# Designing a nanobody against small acid-soluble spore protein

The target was small acid-soluble spore protein: MRKKKELTEAEKRDLAMKYEVAEELGLLEKVERYGWRGLTSRESGRIGGIMGTRKTAERKRTEADKVDRVDT

The starting nanobody, numbered sequentially rather than by an antibody scheme, was: QVQLVESGGGMVQPGGSLRLSCAASGFRLGIYRMSWVRRAPGKGPEWVSTISPVVDLTYYADSVKGRFTISRDNAKNTLYLQMNSLKPEDTALYYCARVKLGLSGGYTYDHWGQGTQVTVSS

Predicted starting complex, target first:
């Protein structure tokens, strides 16, 4: 059996973060419509840079600590 | 255009189960981080559970771990919360929320539904 099986836990977290960062940068609709390859090199670089920063910081935060606003 | 509509709430005895649904429109639910949040009477909002974009990583508040399960059906564009072994302290208005990663690095919610009431009492 080949073993490029399912994504590792780290790969899953990276993929989820990539979508979250794209959403933060206003790029998610562009990604949905044109794919990741539809982004410019600058847009792709911005995502990668933020992902690098966020990976360094992420382990200290819980979901409860991350909630800023809940009211309508 | 973006709309979230929660349903499936009701009255149930302690130990019972309910399944909440959240129908999304105006966006594809499966590529966003999505959460369930609840507001008990006289209390502020409490985060319950989150599912990641795309890969179905799931997270739960300690108070609900082992009893609640978040899931989604991308074909129906619908988020779910299966609630088992319900307790009176689970009584709350339950909201489905779309998560946005804020500029300061914290998560915020940019869209909510109207909520669905869950009441657990004998």
């Amino acid at each position: 059996m080949r073993k490029k099986k399912e994504l590792t836990e780290a790969e899953k977290r990276d993929l989820a973060m990539k979508y979250e960062v794209a959403e933060e940068l206003g790029l998610l609709e562009k990604v949905e419509r044109y794919g990741w390859r539809g982004l410019t090199s600058r847009e792709s670089g911005r995502i990668g840079g933020i992902m690098g920063t966020r990976k360094t910081a992420e382990r200290k935060r819980t979901e409860a600590d991350k909630v800023d606003r809940v009211d309508t | 255009q973006v709309q979230l509509v929660e349903s499936g709430g009701g009255m149930v005895q302690p130990g019972g189960s309910l399944r909440l649904s959240c129908a999304a429109s105006g966006f594809r639910l499966g590529i966003y981080r999505m959460s369930w949040v609840r507001r008990a009477p006289g209390k502020g909002p409490e985060w319950v559970s989150t599912i990641s974009p795309v890969v179905d990583l799931t997270y739960y508040a300690d108070s609900v771990k082992g009893r609640f399960t978040i899931s989604r059906d991308n074909a129906k564009n619908t988020l779910y919360l299966q609630m088992n072994s319900l307790k009176p302290e689970d009584t709350a208005l339950y909201y489905c929320a779309r998560v946005k990663l804020g500029l300061s690095g914290g998560y915020t919610y940019d869209h909510w539904g109207q909520g669905t009431q869950v009441t657990v009492s004998s």

All structures and binding outcomes here were computed predictions, not measurements.

## 1. V54W and G105Y

The first variant made two swaps, V54W in CDR2 and G105Y in CDR3. In the starting design, our parent, Val54 rested against the target's Tyr19, and the backbone of Gly105 hydrogen-bonded to the target's Arg61.

Computationally, the variant bound less favorably than the parent and was dropped. Its position on the target was too uncertain to interpret. Either large ring may have crowded the interface, but their effects could not be separated.

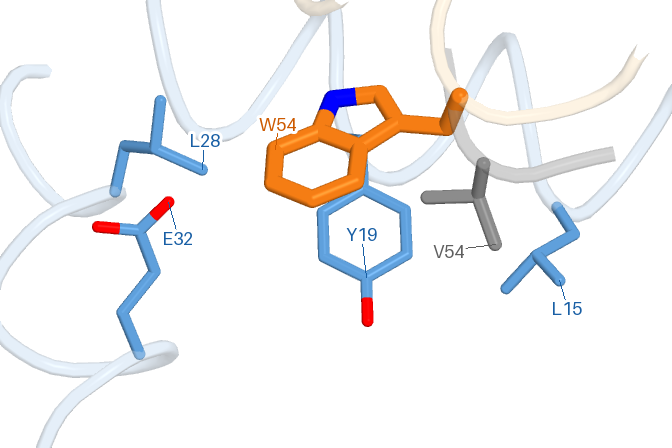
V54W beside target Leu15, Tyr19 and Leu28, with the old side chain gray, the new one orange and target residues blue. Throughout, dashed lines are the polar contacts of just the one model drawn; the text follows the consensus of the predictions, so the two can differ.

## 2. G106E

Next came G106E, at a CDR3 glycine that only grazed the target's Arg61.

Predicted binding after the swap was about the same, so the parent stayed. You might have expected a salt bridge to that arginine, but Glu106 found no lasting partner. Elsewhere, the binder's Leu103 settled against target Glu24, without apparent benefit.

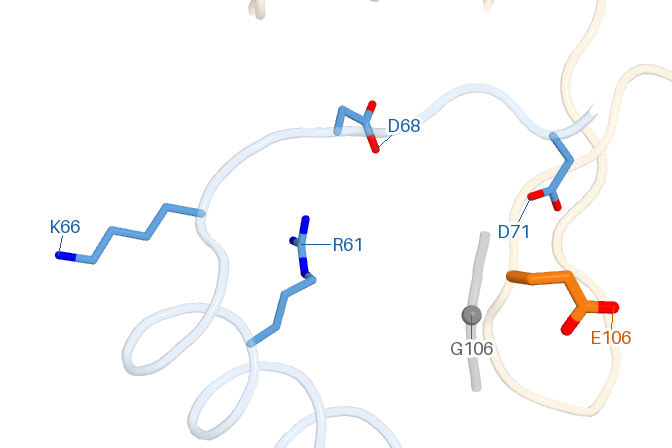
G106E with target Arg61, Lys66, Asp68 and Asp71.

## 3. G105D

G105D placed an acid one position earlier, at the glycine whose backbone bonded to target Arg61.

Of parent and variant, neither was clearly the better predicted binder, and the swap was not kept. Asp105 did form a salt bridge with Arg61, but the binder's Leu101 left target Arg54, and its Tyr107 lost both packing and a hydrogen bond with target Glu20. Gain and losses plausibly canceled.

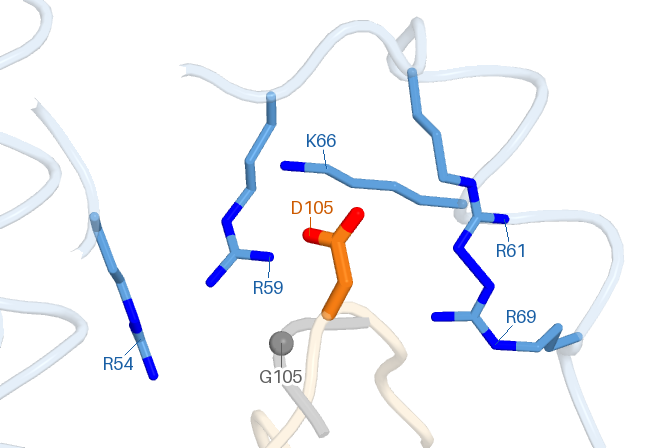
G105D with target Arg54, Arg59, Arg61, Lys66 and Arg69.

## 4. V55Y and G106Q

This variant paired V55Y with G106Q. Val55, in CDR2, lay against Lys12 and Leu15 on a target helix, while Gly106 just brushed target Arg61.

In the modeling, the pair compared unfavorably with the parent and was discarded. No dependable arrangement of the complex emerged. Since position 106 had tolerated the similarly sized glutamate, the bulky tyrosine was the likelier cause, though it was never tested alone.

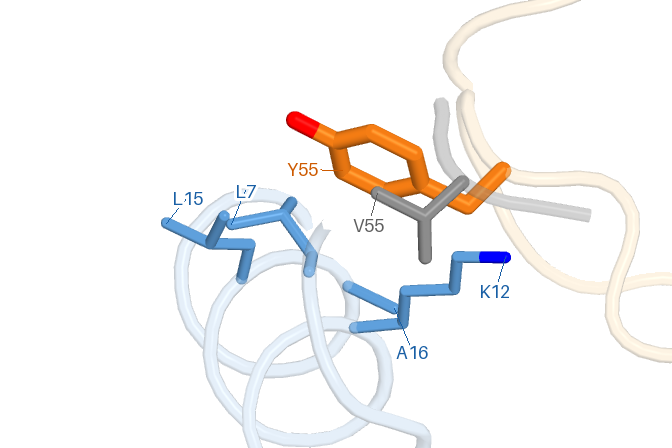
V55Y with target Leu7, Lys12, Leu15 and Ala16.

## 5. L101R

L101R put a positive charge into CDR3, replacing a leucine that leaned on the target's Glu20 and Arg54.

Binding after L101R was predicted to be stronger, and this variant became the parent. Arg101 lay against target Glu24 and Arg54. A long, basic side chain probably suited the acidic helix around Glu24 better than leucine had. That apparently outweighed its closeness to the target's positive Arg54 and Arg61, and the loss of packing between binder Tyr107 and target Glu20.

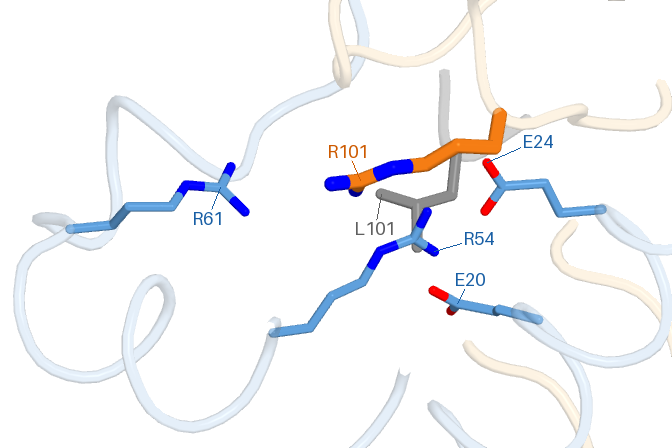
L101R with target Glu20, Glu24, Arg54 and Arg61.

## 6. V54F

Back in CDR2, V54F enlarged a valine that now touched the target's Leu15 and Tyr19.

Of the two designs, the better predicted binder was the parent, by a wide margin. Phe54 kept Tyr19 but traded Leu15 for target Leu28. Meanwhile, CDR1 loosened: the binder's Arg28, Ile31 and Tyr32 lost their packing against target Glu32, Tyr19 and Glu23, respectively. The ring seems to have displaced its neighbors, so valine stayed.

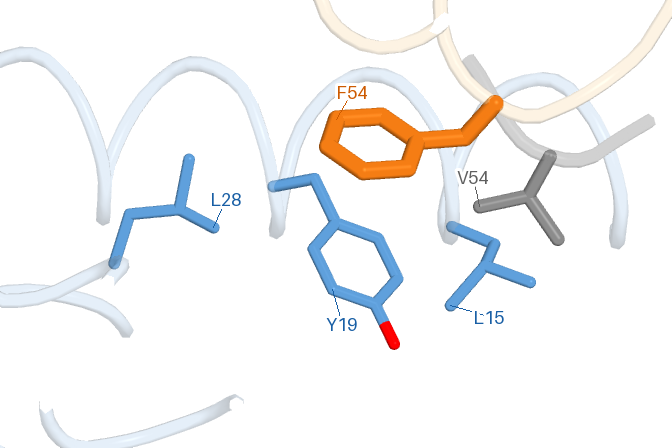
V54F with target Leu15, Tyr19 and Leu28.

## 7. P53Y

Next door, P53Y replaced a proline that sat on the target's helical residues Ala16, Tyr19 and Glu20.

Computationally, the binder carrying P53Y bound more favorably than the parent and took its place. Tyr53 spread across target Tyr19, Glu20, Glu23 and Leu28, and hydrogen-bonded to Glu23. A ring with a polar tip likely suited this partly hydrophobic, partly acidic surface.

Other binder residues adjusted. Tyr32 moved from target Glu23 to Glu32, gaining a hydrogen bond, and Val55 picked up target Leu15. Arg33 and Lys100 gave up salt bridges to target Glu20 and Glu23, respectively.

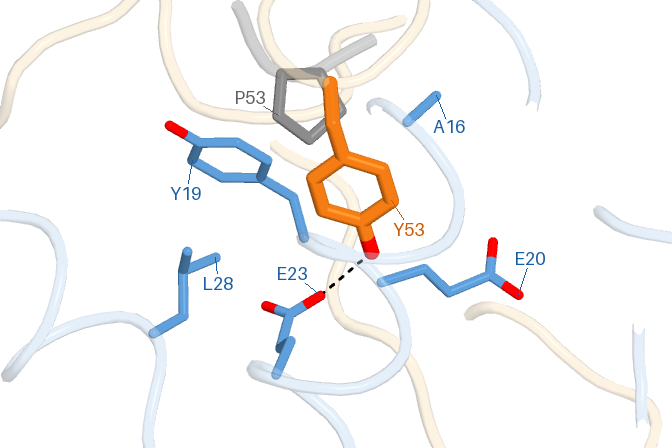
P53Y with target Ala16, Tyr19, Glu20, Glu23 and Leu28.

## 8. R33G

R33G removed a CDR1 side chain that, in this parent, formed a salt bridge with the target's Glu63.

Predicted binding after R33G was weaker, and the arginine was retained. Glycine made no stable contact, and the binder's Tyr32 slipped from target Glu32 back to Glu23. New salt bridges, from binder Arg28 to target Glu32 and binder Lys100 to target Glu23, apparently could not compensate.

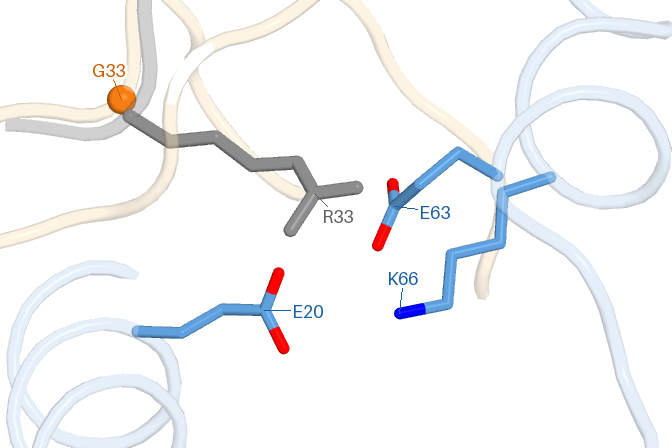
R33G with target Glu20, Glu63 and Lys66.

## 9. G102L and L103R

Two CDR3 neighbors changed together in G102L and L103R. Gly102 had only skimmed the target's Glu24, and Leu103 had no consistent partner.

Between parent and variant, the predictions preferred the variant, so both swaps were carried forward. The contacts did little to explain why: Leu102 and Arg103 each hardly reached Glu24, and binder Tyr53 lost its packing against target Glu23. Extra positive charge near the acidic helix may have helped, or the loop may have stiffened, but neither swap could be credited alone.

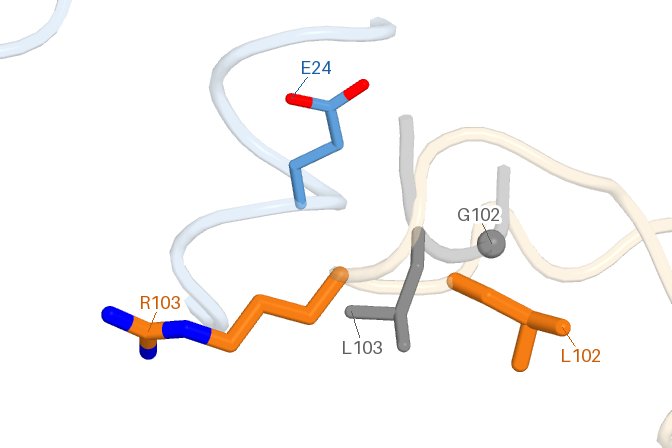
G102L and L103R with target Glu24.

## 10. L57G

L57G took away a CDR2 side chain that lay along the target's Lys12 and Arg13.

Binding after this swap was computed to be weaker, and the parent stood. Gly57 made no lasting contact, and the nanobody shifted on the target. Its Trp47 moved from target Val67 to Val70, its Pro45 left Val70, and its Tyr107 lost packing with target Glu20. Leucine had probably anchored this edge by covering the hydrocarbon stems of the lysine and arginine.

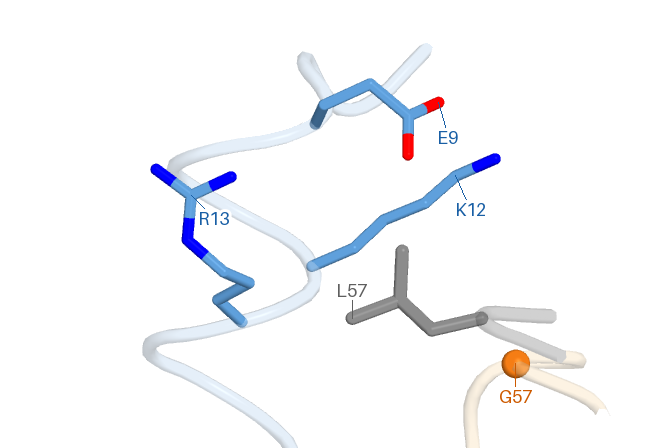
L57G with target Glu9, Lys12 and Arg13.

## 11. K100G

K100G changed a CDR3 lysine that made only glancing contact with the target's Glu23.

Computationally, this variant bound far less favorably than the parent and was rejected. The contacts did not account for so large a drop. Gly100 still grazed Glu23, while binder Val54 lost target Leu15 and binder Arg33 approached the like-charged target Lys66. Some packing was even gained elsewhere. Perhaps the lysine supplied longer-range attraction to the acidic helix, or glycine made the loop too flexible.

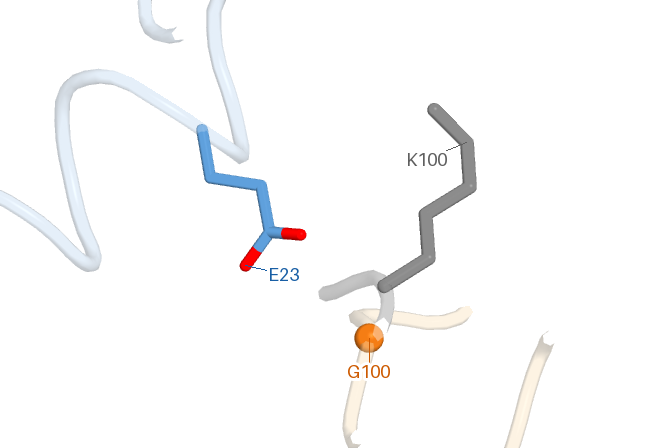
K100G with target Glu23.

## 12. Y53R and V99H

Here Y53R came with V99H. Tyr53 covered the target's Ala16, Tyr19, Glu20 and Leu28 and hydrogen-bonded to its Glu23. Val99, in CDR3, lightly touched target Glu23 and Asp68.

The better predicted binder of the two was the parent, which was kept. Arg53 made a salt bridge with Glu23 but lost Leu28, and His99 only brushed Glu23. CDR2 rearranged its contacts, with binder Leu57 leaving target Lys12 and Arg13. Charge pairing may have been a poor substitute for the ring, although the histidine could also have contributed.

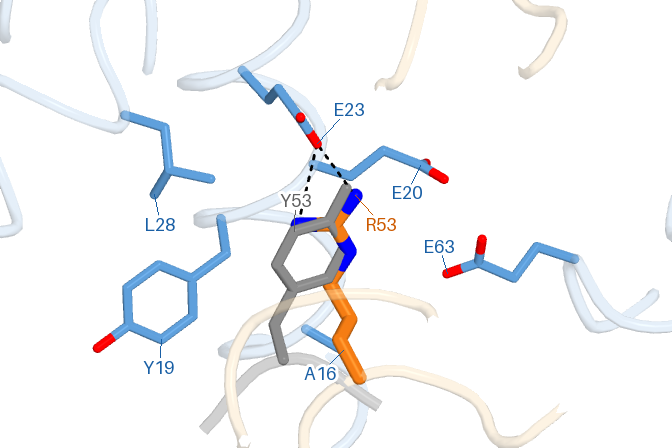
Y53R with target Ala16, Tyr19, Glu20, Glu23 and Leu28.

## 13. Y53P

Y53P restored the original proline, replacing the tyrosine that stretched from target Ala16 to Leu28.

Predicted binding after Y53P was much weaker, so tyrosine remained. Proline still met target Ala16, Tyr19 and Glu20, but offered neither the Leu28 contact nor the hydrogen bond to Glu23. The binder's Tyr32 also let go of target Glu32. Salt bridges from binder Arg33 and Lys100 returned, suggesting that they were worth less than the arrangement tyrosine supported.

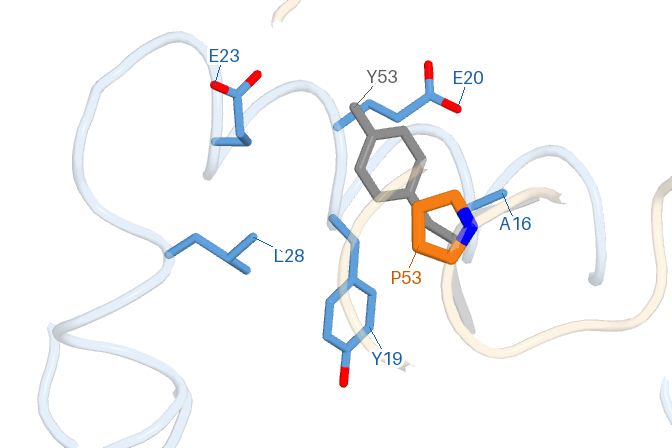
Y53P with target Ala16, Tyr19, Glu20, Glu23 and Leu28.

## 14. D56K

D56K reversed the charge of a CDR2 aspartate that had no regular contact with the target.

In the modeling, the binder carrying D56K bound comparably to the parent and was not adopted. Lys56 found no partner either, and binder Val54 lost touch with target Leu15. Charge seemed to matter little here, even between two interface residues.

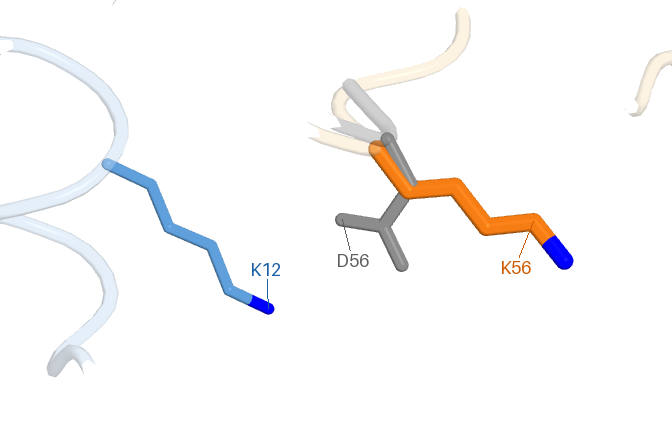
D56K with target Lys12.

## 15. D110S

D110S removed an acid from CDR3. Asp110 had sat near the like-charged target Glu23 in the starting design, but had no persistent contact in the current parent.

Computed binding after the swap was essentially unchanged, and the parent stayed. Ser110 also stood clear of the target, while binder Tyr53 exchanged packing on target Ala16 for Glu23. There was probably little repulsion left to relieve.

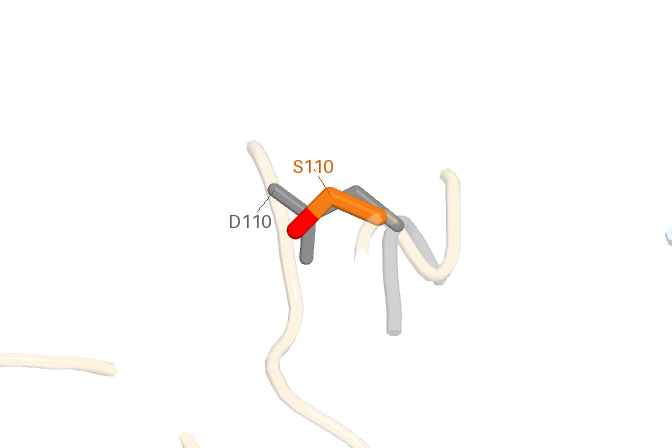
D110S, with no target residue near enough to be drawn.

## 16. R33G

R33G was now tried on the parent carrying Leu102 and Arg103. Here Arg33 formed a salt bridge with target Asp68 and hydrogen-bonded to the backbone of target Lys66.

Of parent and variant, the parent was predicted to bind better and was retained. Glycine lost those interactions, and the binder's Tyr32, Pro45 and Trp47 lost packing against target Glu32, Val70 and Val67, respectively. Although its partners had changed, the arginine apparently still helped hold the target's C-terminal region.

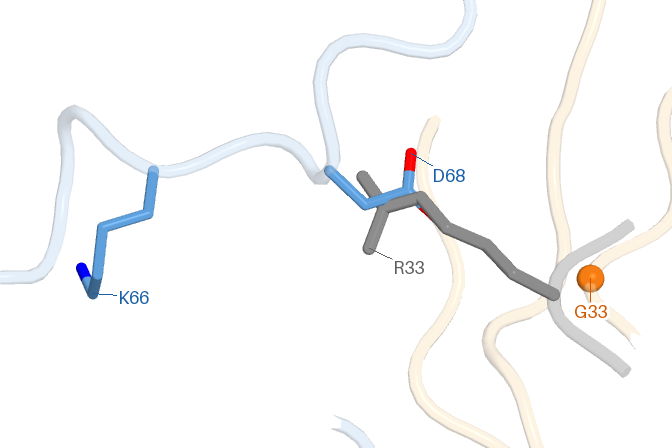
R33G with target Lys66 and Asp68.

## 17. Y53P and V99T

This variant combined Y53P with V99T. Tyr53 lay across target Ala16, Tyr19, Glu20 and Leu28 and bonded to Glu23, while Val99 sat at the fringe of target Glu23 and Asp68.

Computationally, the variant bound far less favorably than the parent and was set aside. Pro53 again fell short of Glu23 and Leu28, binder Tyr32 lost target Glu32, and Thr99 had no firm contact. A new salt bridge from binder Arg101 to target Glu58 did not rescue it. Proline alone had caused a large drop, so it was probably the main cause here.

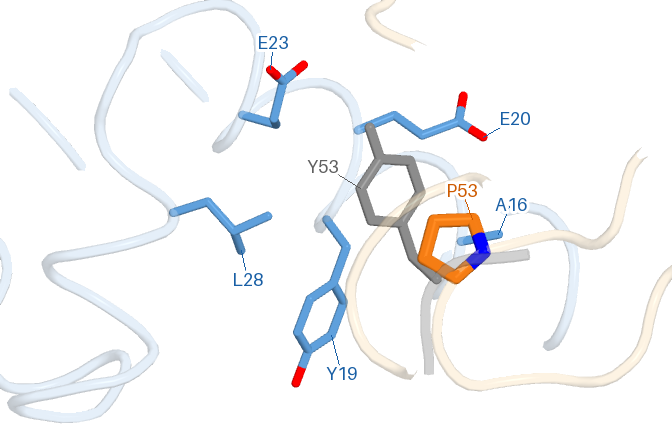
Y53P with target Ala16, Tyr19, Glu20, Glu23 and Leu28.

## The final design and what the target favored

The best design overall was variant 9, carrying P53Y, L101R, G102L and L103R: QVQLVESGGGMVQPGGSLRLSCAASGFRLGIYRMSWVRRAPGKGPEWVSTISYVVDLTYYADSVKGRFTISRDNAKNTLYLQMNSLKPEDTALYYCARVKRLRSGGYTYDHWGQGTQVTVSS

It was predicted to bind far better than the starting nanobody, and its interface was modeled with confidence.

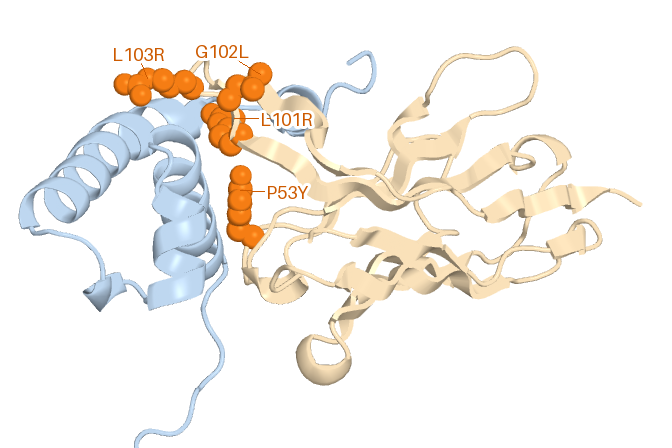
The final complex, with the target pale blue, the binder pale orange and the side chains that differ from the start as orange spheres.

So what did this target want? At its acidic patch of Glu20, Glu23 and Glu24, the predictions favored basic side chains and hydrogen-bond donors. The binder's Arg101 ended up in salt bridges with Glu20 and Glu24, and its Tyr107 bonded to Glu20. Tyrosine was the best residue tried at binder position 53, where it bonded to Glu23 while reaching target Leu28. The predictions also favored the binder's Lys100 and its Leu102–Arg103 pair, despite their scant direct contact.

Along the target helix from Lys12 to Tyr19, they favored modest aliphatic side chains: the binder's Val54, Val55 and Leu57. Toward the target's C-terminus, they favored arginine at binder position 33, finally paired with target Asp68. Other binder residues supported the interface but were never varied, including Arg28, Ile31 and Tyr32 around target Glu32, and Val37, Pro45, Trp47 and Tyr109 around target Val67 and Val70.

The predictions argued against glycine at binder positions 33, 57 and 100, proline at 53, and a large ring at 54 or, less certainly, at 55. Changing the charge at 56, 105, 106 or 110 brought no clear gain. Above all, they favored preserving the surrounding contacts, since a new salt bridge was repeatedly not enough when packing was lost elsewhere.